The target is acyl carrier protein from Eubacteriales.

Target sequence: MSIREEILGLIGESSALSVPVTEKTDLYRDLHLDSLSFVCLLVEIESRYHVTIELPEMQGCRAAGQLAALVEAKRGEGSP

Starting antibody Fv, with VH and VL each numbered sequentially: VH: QVQLLESGAVLARPGTSVKISCKASGFKYTNYNLHWVKQRPGQGLEWIGGNPPFEGGIMYDPKFQGRVTITADTSTSTVFMELSSLRSEDTAVYYCARAGLVYFKYWGQGTLVTVSS VL: DIQMTQSPSSLSASVGDRVTITCKASQDVKLFLSWYQQKPEKAPKSLIYYVNRLADGVPSRFSGSGSGTDYTLTISSLQPEDFATYYCLQTIHSPYTFGGGTKVEIK

In silico complex, binder last:
Amino acid sequence: MSIREEILGLIGESSALSVPVTEKTDLYRDLHLDSLSFVCLLVEIESRYHVTIELPEMQGCRAAGQLAALVEAKRGEGSP
Amino acid sequence: QVQLLESGAVLARPGTSVKISCKASGFKYTNYNLHWVKQRPGQGLEWIGGNPPFEGGIMYDPKFQGRVTITADTSTSTVFMELSSLRSEDTAVYYCARAGLVYFKYWGQGTLVTVSS
Amino acid sequence: DIQMTQSPSSLSASVGDRVTITCKASQDVKLFLSWYQQKPEKAPKSLIYYVNRLADGVPSRFSGSGSGTDYTLTISSLQPEDFATYYCLQTIHSPYTFGGGTKVEIK
Repeated sequence: MSIREEILGLIGESSALSVPVTEKTDLYRDLHLDSLSFVCLLVEIESRYHVTIELPEMQGCRAAGQLAALVEAKRGEGSP
Repeated sequence: QVQLLESGAVLARPGTSVKISCKASGFKYTNYNLHWVKQRPGQGLEWIGGNPPFEGGIMYDPKFQGRVTITADTSTSTVFMELSSLRSEDTAVYYCARAGLVYFKYWGQGTLVTVSS
Repeated sequence: DIQMTQSPSSLSASVGDRVTITCKASQDVKLFLSWYQQKPEKAPKSLIYYVNRLADGVPSRFSGSGSGTDYTLTISSLQPEDFATYYCLQTIHSPYTFGGGTKVEIK
């Protein structure tokens, strides 16, 4: 399973709506994540993939695929 | 690679003000999610203020009663803390810290402020 | 304000001992609980975040647990370099508040 597929799965698990998550799924409009759930998702991603996510980086991430791409890019930077 | 570098130790008189700085380097985003923590000699850690991720703007612990002002200069990647009307109990080390999502991930080396008459 | 009550305030233990430090919050902090180690004359160092996630470079002998209002830091086998003061911190609500600290001394 690719890292993108894994991250899309984590995003789906964070949503109370239990809807299928694709790369086009909007994190806010389609999943309705509240602030606490969103922070918890990001913490889980940081812990699992050993990356650091800064909140300003999230301003450009509307689609689940954009979050997945951000995480992939950070793993390519070699974050401990 | 990433670093928070604080300004040097300060000796000040009661009733005056001090302004100390915290320069961020190696971070992609500077001046964001920066907090100040006080530690009196032999005492524990005490949060002063900062811009926590979910609060919209700069927040202060009410215990500092409007004596503290946190500002930033984005052109130099530097955050400042000004403490006014200094008292002897303000003698402390002042740390800047940069929070990650839920914790203080990076710390400056601390600035000793000594208030003596 | 959320009050964080940390215990014990100090303890003495031998190298190899299991050490447990507790932190009680006056209200639910929803897993926004972190632990810091501070040695004399040094800045605090991140140890554990989000209750039980190790910060980078932290040895696996450190672990965290808890939920709601009750949280625990455990050192499974105390080493000489673990002589330090430990602080919990809640970051769910401003003002952020630290526990009072636990000084760990090696016998």

All structures and outcomes here come from computational prediction, and none has been measured at the bench.

## Variant 1

VH F27K/VL R53Y leaves predicted binding about where it was. VH F27 only grazes target E54, and the lysine finds no lasting partner. VL R53 forms a salt bridge with target E44 and rests against S47. The tyrosine hydrogen-bonds to E44 instead, keeps S47 and reaches V43.

Elsewhere, VL D56 gains a hydrogen bond to target H50, while VH Y29 loses target P56 and VH L101 loses target V43 and E46. These gains and losses may cancel. The starting sequence remains the working design.

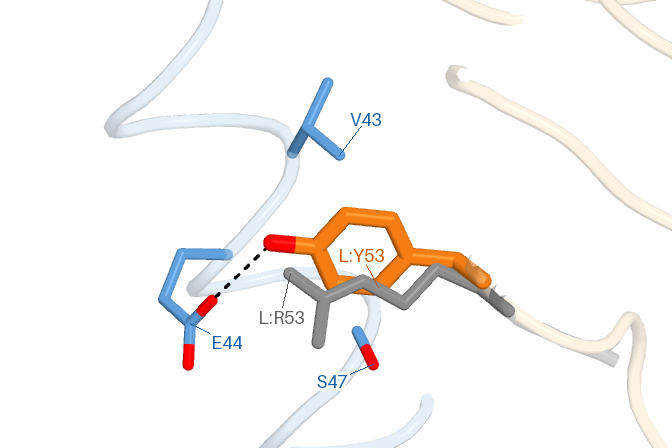
VL R53Y beside target V43, E44 and S47, with the old side chain in gray, the new one in orange and target residues in blue. In every panel, a dashed line is a polar contact in that particular model; the discussion ignores those that don't recur across predictions.

## Variant 2

VH F54M/L101F is predicted to weaken binding. In the working design, VH F54 lies against target S35 and V39, and VH L101 sits among target L42, V43, E46 and L55. The variant cannot be placed on the target with confidence, so its contacts are unknown. A rigid ring might fit poorly where the leucine sits, but either replacement could be responsible. Neither is kept.

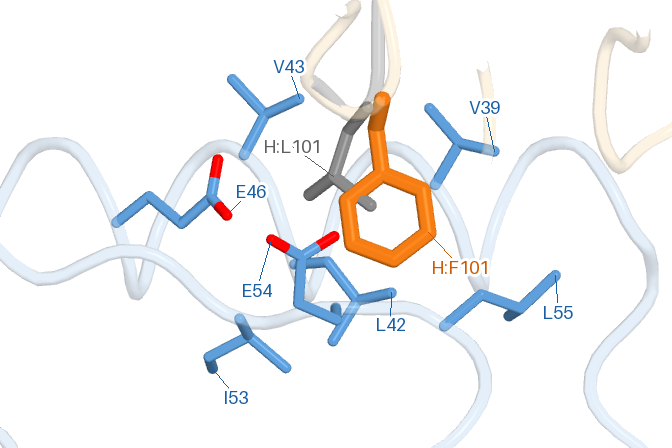
VH L101F with target V39, L42, V43, E46, I53, E54 and L55.

## Variant 3

With VH F54L/A99L, the modelled interaction gets stronger. VH L54 keeps the phenylalanine's contact with target S35 but trades V39 for L36, a natural partner for another aliphatic side chain. VH position 99 has no consistent target contact as alanine or leucine, so any effect there is probably indirect. The credit cannot be divided, and both replacements enter the working design.

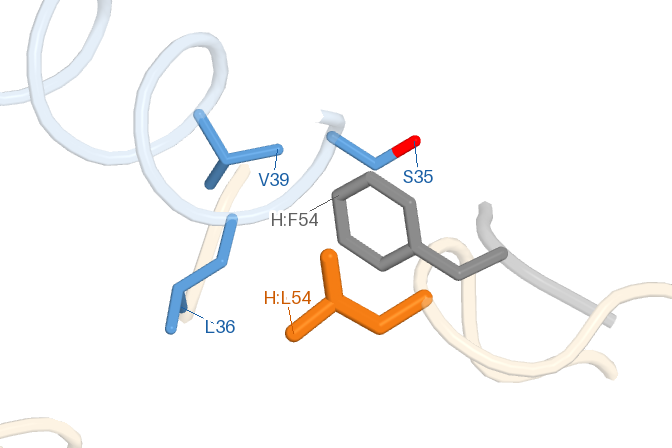
VH F54L with target S35, L36 and V39.

## Variant 4

VH V102F/VL Y49D is expected to reduce affinity sharply. Both original residues contact target V43. The larger VH F102 meets target V39 instead, and VL D49 makes no stable contact. VH L101 also loses target V43 and E46, VL R53 moves its salt bridge from target E44 to E46, and VH N33 picks up target L55.

The pattern suggests a shifted pose in which the hydrophobic cover over V43 comes apart. An aspartate near this acidic surface may add to the cost. The pair is dropped.

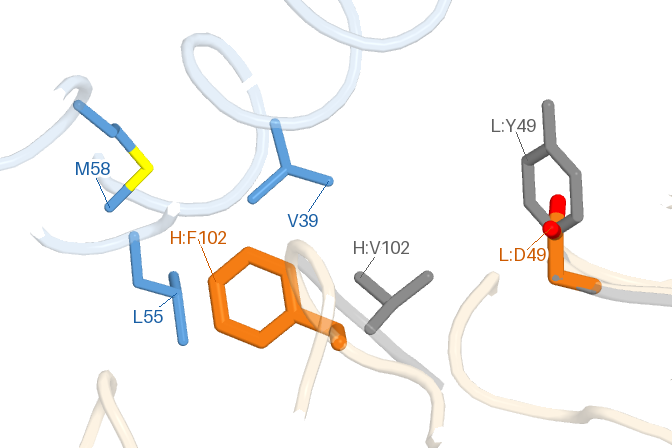
VH V102F/VL Y49D with target V39, L55 and M58, the old binder overlaid on the new pose.

## Variant 5

VL I92W is predicted to weaken binding. The isoleucine only brushes target L36, whereas the tryptophan makes full contact with it. However, VH L54 loses its own hold on L36, and VL F32 loses target C40. The bulky indole seems to gain its contact at its neighbours' expense, so VL I92 stays.

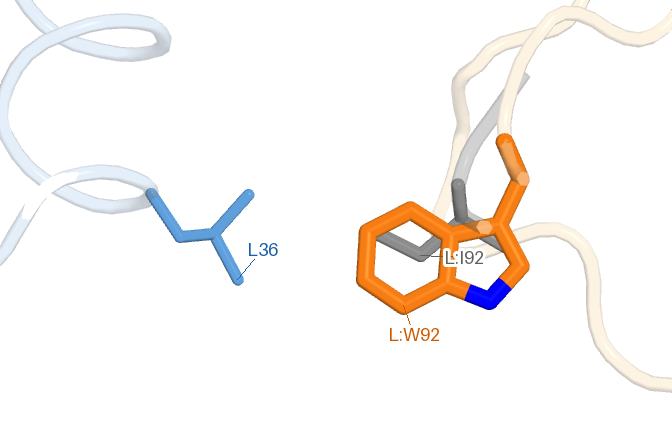
VL I92W beside target L36.

## Variant 6

VL K30R/R53K makes no appreciable difference to the modelled interaction. VL position 30 just skims target L36 with either side chain. VL K53 preserves the salt bridge to target E44 and the contact with S47, giving up the hydrogen bond to S47 while adding contact with V43. Both swaps conserve charge, which fits the unchanged prediction. The working design stays as it is.

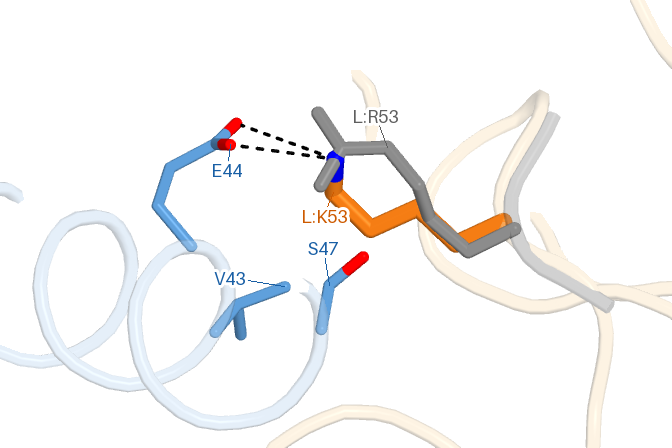
VL R53K with target V43, E44 and S47.

## Variant 7

The modelled interaction gets much weaker with VH R98M/VL Y50R. Methionine cannot reproduce the salt bridge between VH R98 and target E54, and it finds no other partner. VL Y50 covers target C40 and V43, but the arginine retains only V43, and neighbouring VL Y49 loses its V43 contact.

The variant thus removes an ion pair and puts a charge against a hydrophobic patch. Both are plausible costs, though their shares are unknown. Neither replacement is carried forward.

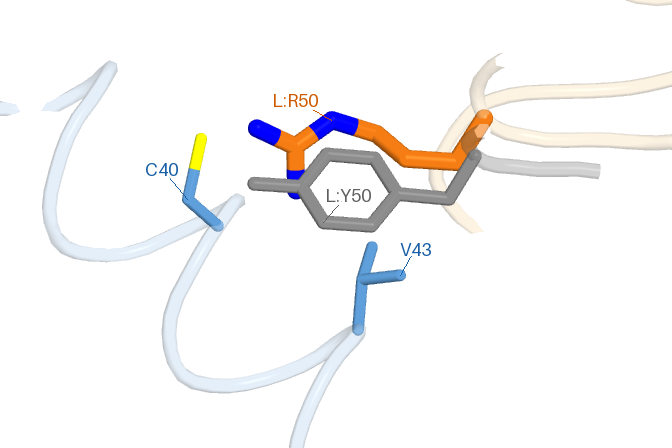
VL Y50R with target C40 and V43.

## Variant 8

VH Y32V/G100H is expected to enhance affinity. VH position 32 has no persistent target contact in either the working design or the variant. VH G100 has none either, but the histidine reaches target E46 and E54 and hydrogen-bonds to E46.

A polar ring able to donate a hydrogen bond suits a spot flanked by glutamates. That makes it the more visible explanation, although the valine may also contribute. Both replacements join the working design.

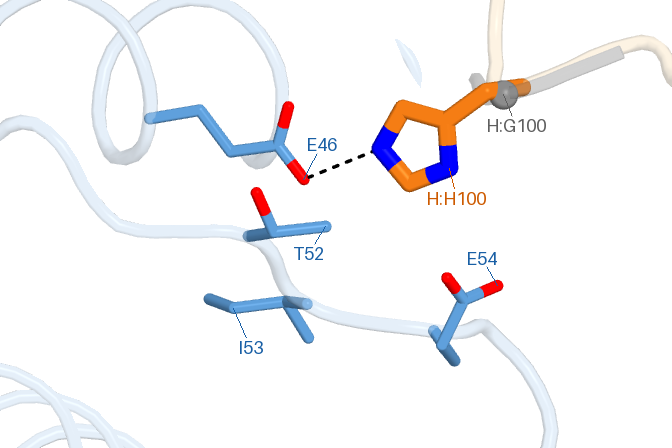
VH G100H with target E46, T52, I53 and E54.

## Variant 9

VH L101Y, on its own, is predicted to weaken binding. The leucine contacts target L42, V43 and L55. Tyrosine keeps L42 but leaves the other two for E46 and I53, hydrogen-bonding to the I53 backbone. Meanwhile VH H100 loses target E54, and VH Y29 loses a hydrogen bond to target E57.

The new hydrogen bond apparently does not repay these losses. Together with the phenylalanine in variant 2, this suggests that the site prefers leucine to an aromatic ring. VH L101 is retained.

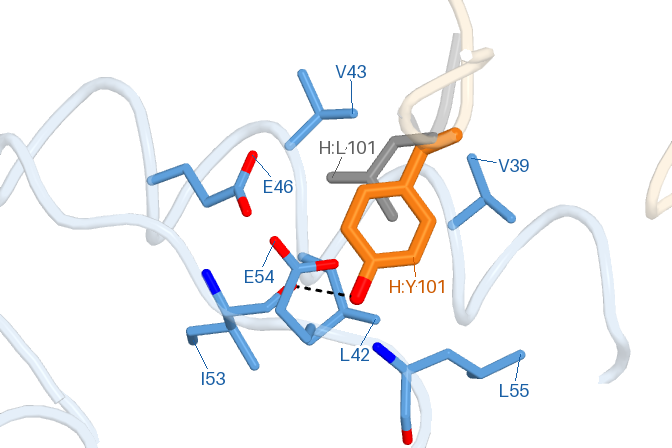
VH L101Y with target V39, L42, V43, E46, I53, E54 and L55.

## Variant 10

With VL Y50I, the modelled interaction gets weaker. Isoleucine still touches target V43 but no longer reaches C40. VL R53 gains contact with V43, but VH V102 loses it, VH L54 loses target L36, and VH H100 loses target E54.

Hydrophobicity alone does not seem to be enough. Like the arginine in variant 7, isoleucine fails to span C40 and V43 as the broad tyrosine ring does. The working design keeps VL Y50.

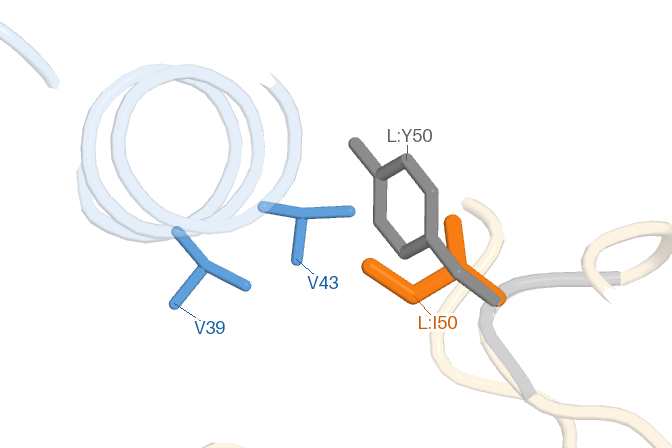
VL Y50I with target V39 and V43, the old binder overlaid on the new pose.

## Variant 11

VL R53V is expected to leave affinity essentially unchanged. Valine gives up both the salt bridge to target E44 and the hydrogen bond to S47, keeping only a nonpolar contact with S47. Since variants with tyrosine and lysine here also come out level, the salt bridge probably contributes little, perhaps because water competes for both charges. Arginine stays in the working design.

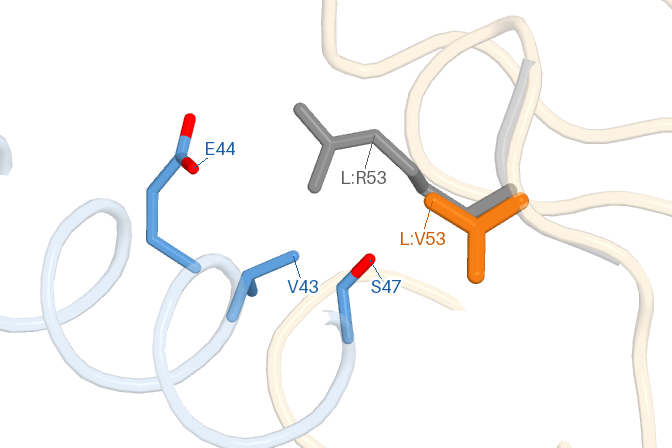
VL R53V with target V43, E44 and S47.

## Variant 12

VH N33G is predicted to strengthen binding. Neither asparagine nor glycine makes a sustained contact with the target. Next door, however, VH V32 now rests against target P56, while VH Y29 loses its hydrogen bond to target E57. Removing the side chain may give CDR-H1 the room or flexibility to settle differently, but the contacts do not establish this. The replacement is adopted into the working design.

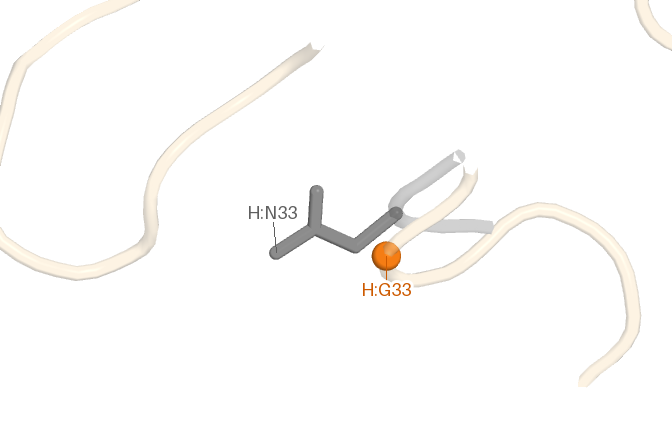
VH N33G, with no target residue close enough to be drawn.

## Variant 13

The modelled interaction holds steady with VL D56S. Neither side chain engages the target consistently. Removing a negative charge might seem helpful against an acidic protein, but this one is probably too peripheral to matter. The working design is unchanged.

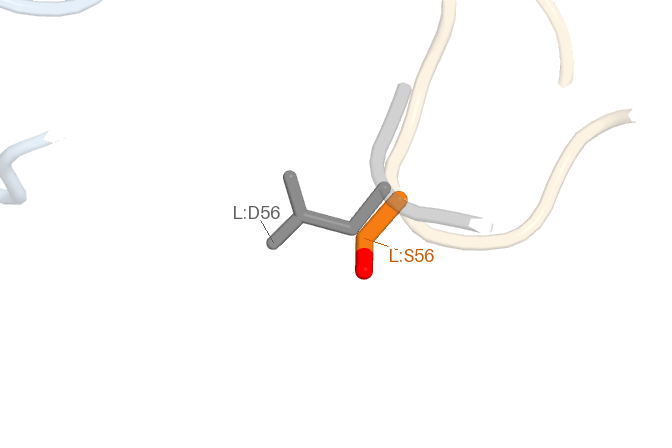
VL D56S, with no target residue near enough to show.

## Variant 14

VH Y29R/P53H is expected to reduce affinity. VH Y29 lies across target E54, P56 and E57, whereas the arginine makes only glancing contact with P56 and Q59 and forms no salt bridge to the glutamates. VH H53 contacts target L55 more fully than the proline does, but VH V32 loses target P56 and VH L101 loses target E46.

Aromatic rings stack well against proline, so losing the tyrosine is a plausible cause, though the histidine may also disturb its loop. Both replacements are dropped.

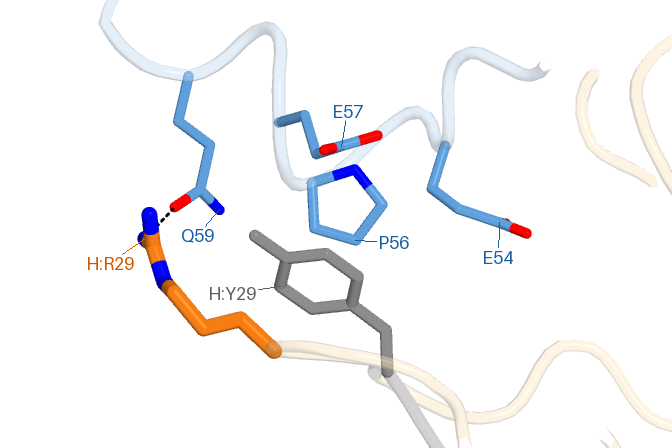
VH Y29R with target E54, P56, E57 and Q59.

## Variant 15

VH G57K/H100G is predicted to weaken binding. VH position 57 stays clear of the target with either residue. Returning VH position 100 to glycine removes the hydrogen bond to target E46 and the contacts with E46 and E54, and a new contact between VH P53 and target L55 does not appear to compensate. This mirrors variant 8 and supports a role for the histidine, although neither variant tests it alone. The pair is not kept.

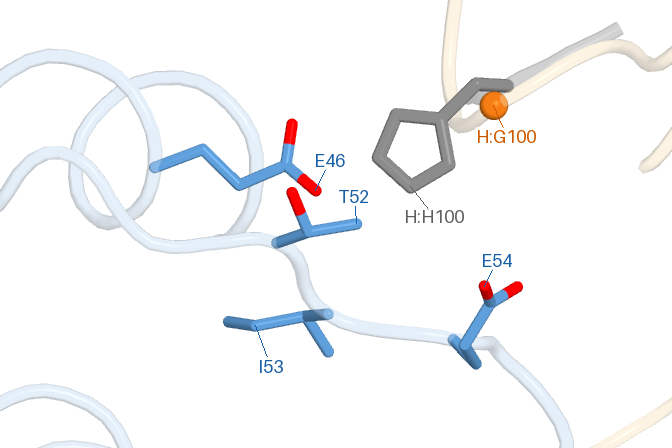
VH H100G with target E46, T52, I53 and E54.

## The final design and what the predictions favor

The best design is variant 12, which carries VH Y32V/N33G/F54L/A99L/G100H and the original VL. Its interface is modelled with confidence, and it is predicted to bind much more strongly than the starting Fv.

Final sequence: VH: QVQLLESGAVLARPGTSVKISCKASGFKYTNVGLHWVKQRPGQGLEWIGGNPPLEGGIMYDPKFQGRVTITADTSTSTVFMELSSLRSEDTAVYYCARLHLVYFKYWGQGTLVTVSS VL: DIQMTQSPSSLSASVGDRVTITCKASQDVKLFLSWYQQKPEKAPKSLIYYVNRLADGVPSRFSGSGSGTDYTLTISSLQPEDFATYYCLQTIHSPYTFGGGTKVEIK

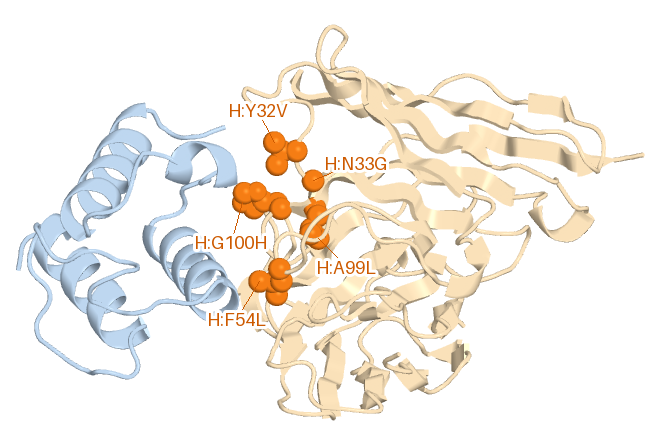
The whole final complex, with the target in pale blue, the binder in pale orange and side chains that differ from the start as orange spheres.

The predictions favor close-fitting nonpolar cover for the target's helical surface around L36, V39, C40, L42, V43 and L55. Aliphatic side chains serve at VH L54, L101 and V102, and aromatic ones at VL F32, Y49 and Y50. Target P56 is met by VH Y29 and V32, with glycine preferred to asparagine at VH position 33.

For target E46 and E54, the favored designs supply a hydrogen-bond donor at VH H100 and a positive charge at VH R98. VH K105 also hydrogen-bonds to target T52, though it is never varied. VL position 53, facing target E44 and S47, tolerates quite different side chains.

The changes to avoid are aromatic rings at VH 101, tryptophan at VL 92 and loss of the ring at VL 50. On the less certain evidence of paired replacements, the predictions also disfavor extra bulk at VH 102, loss of VH R98, and charged residues in place of VH Y29 or VL Y49.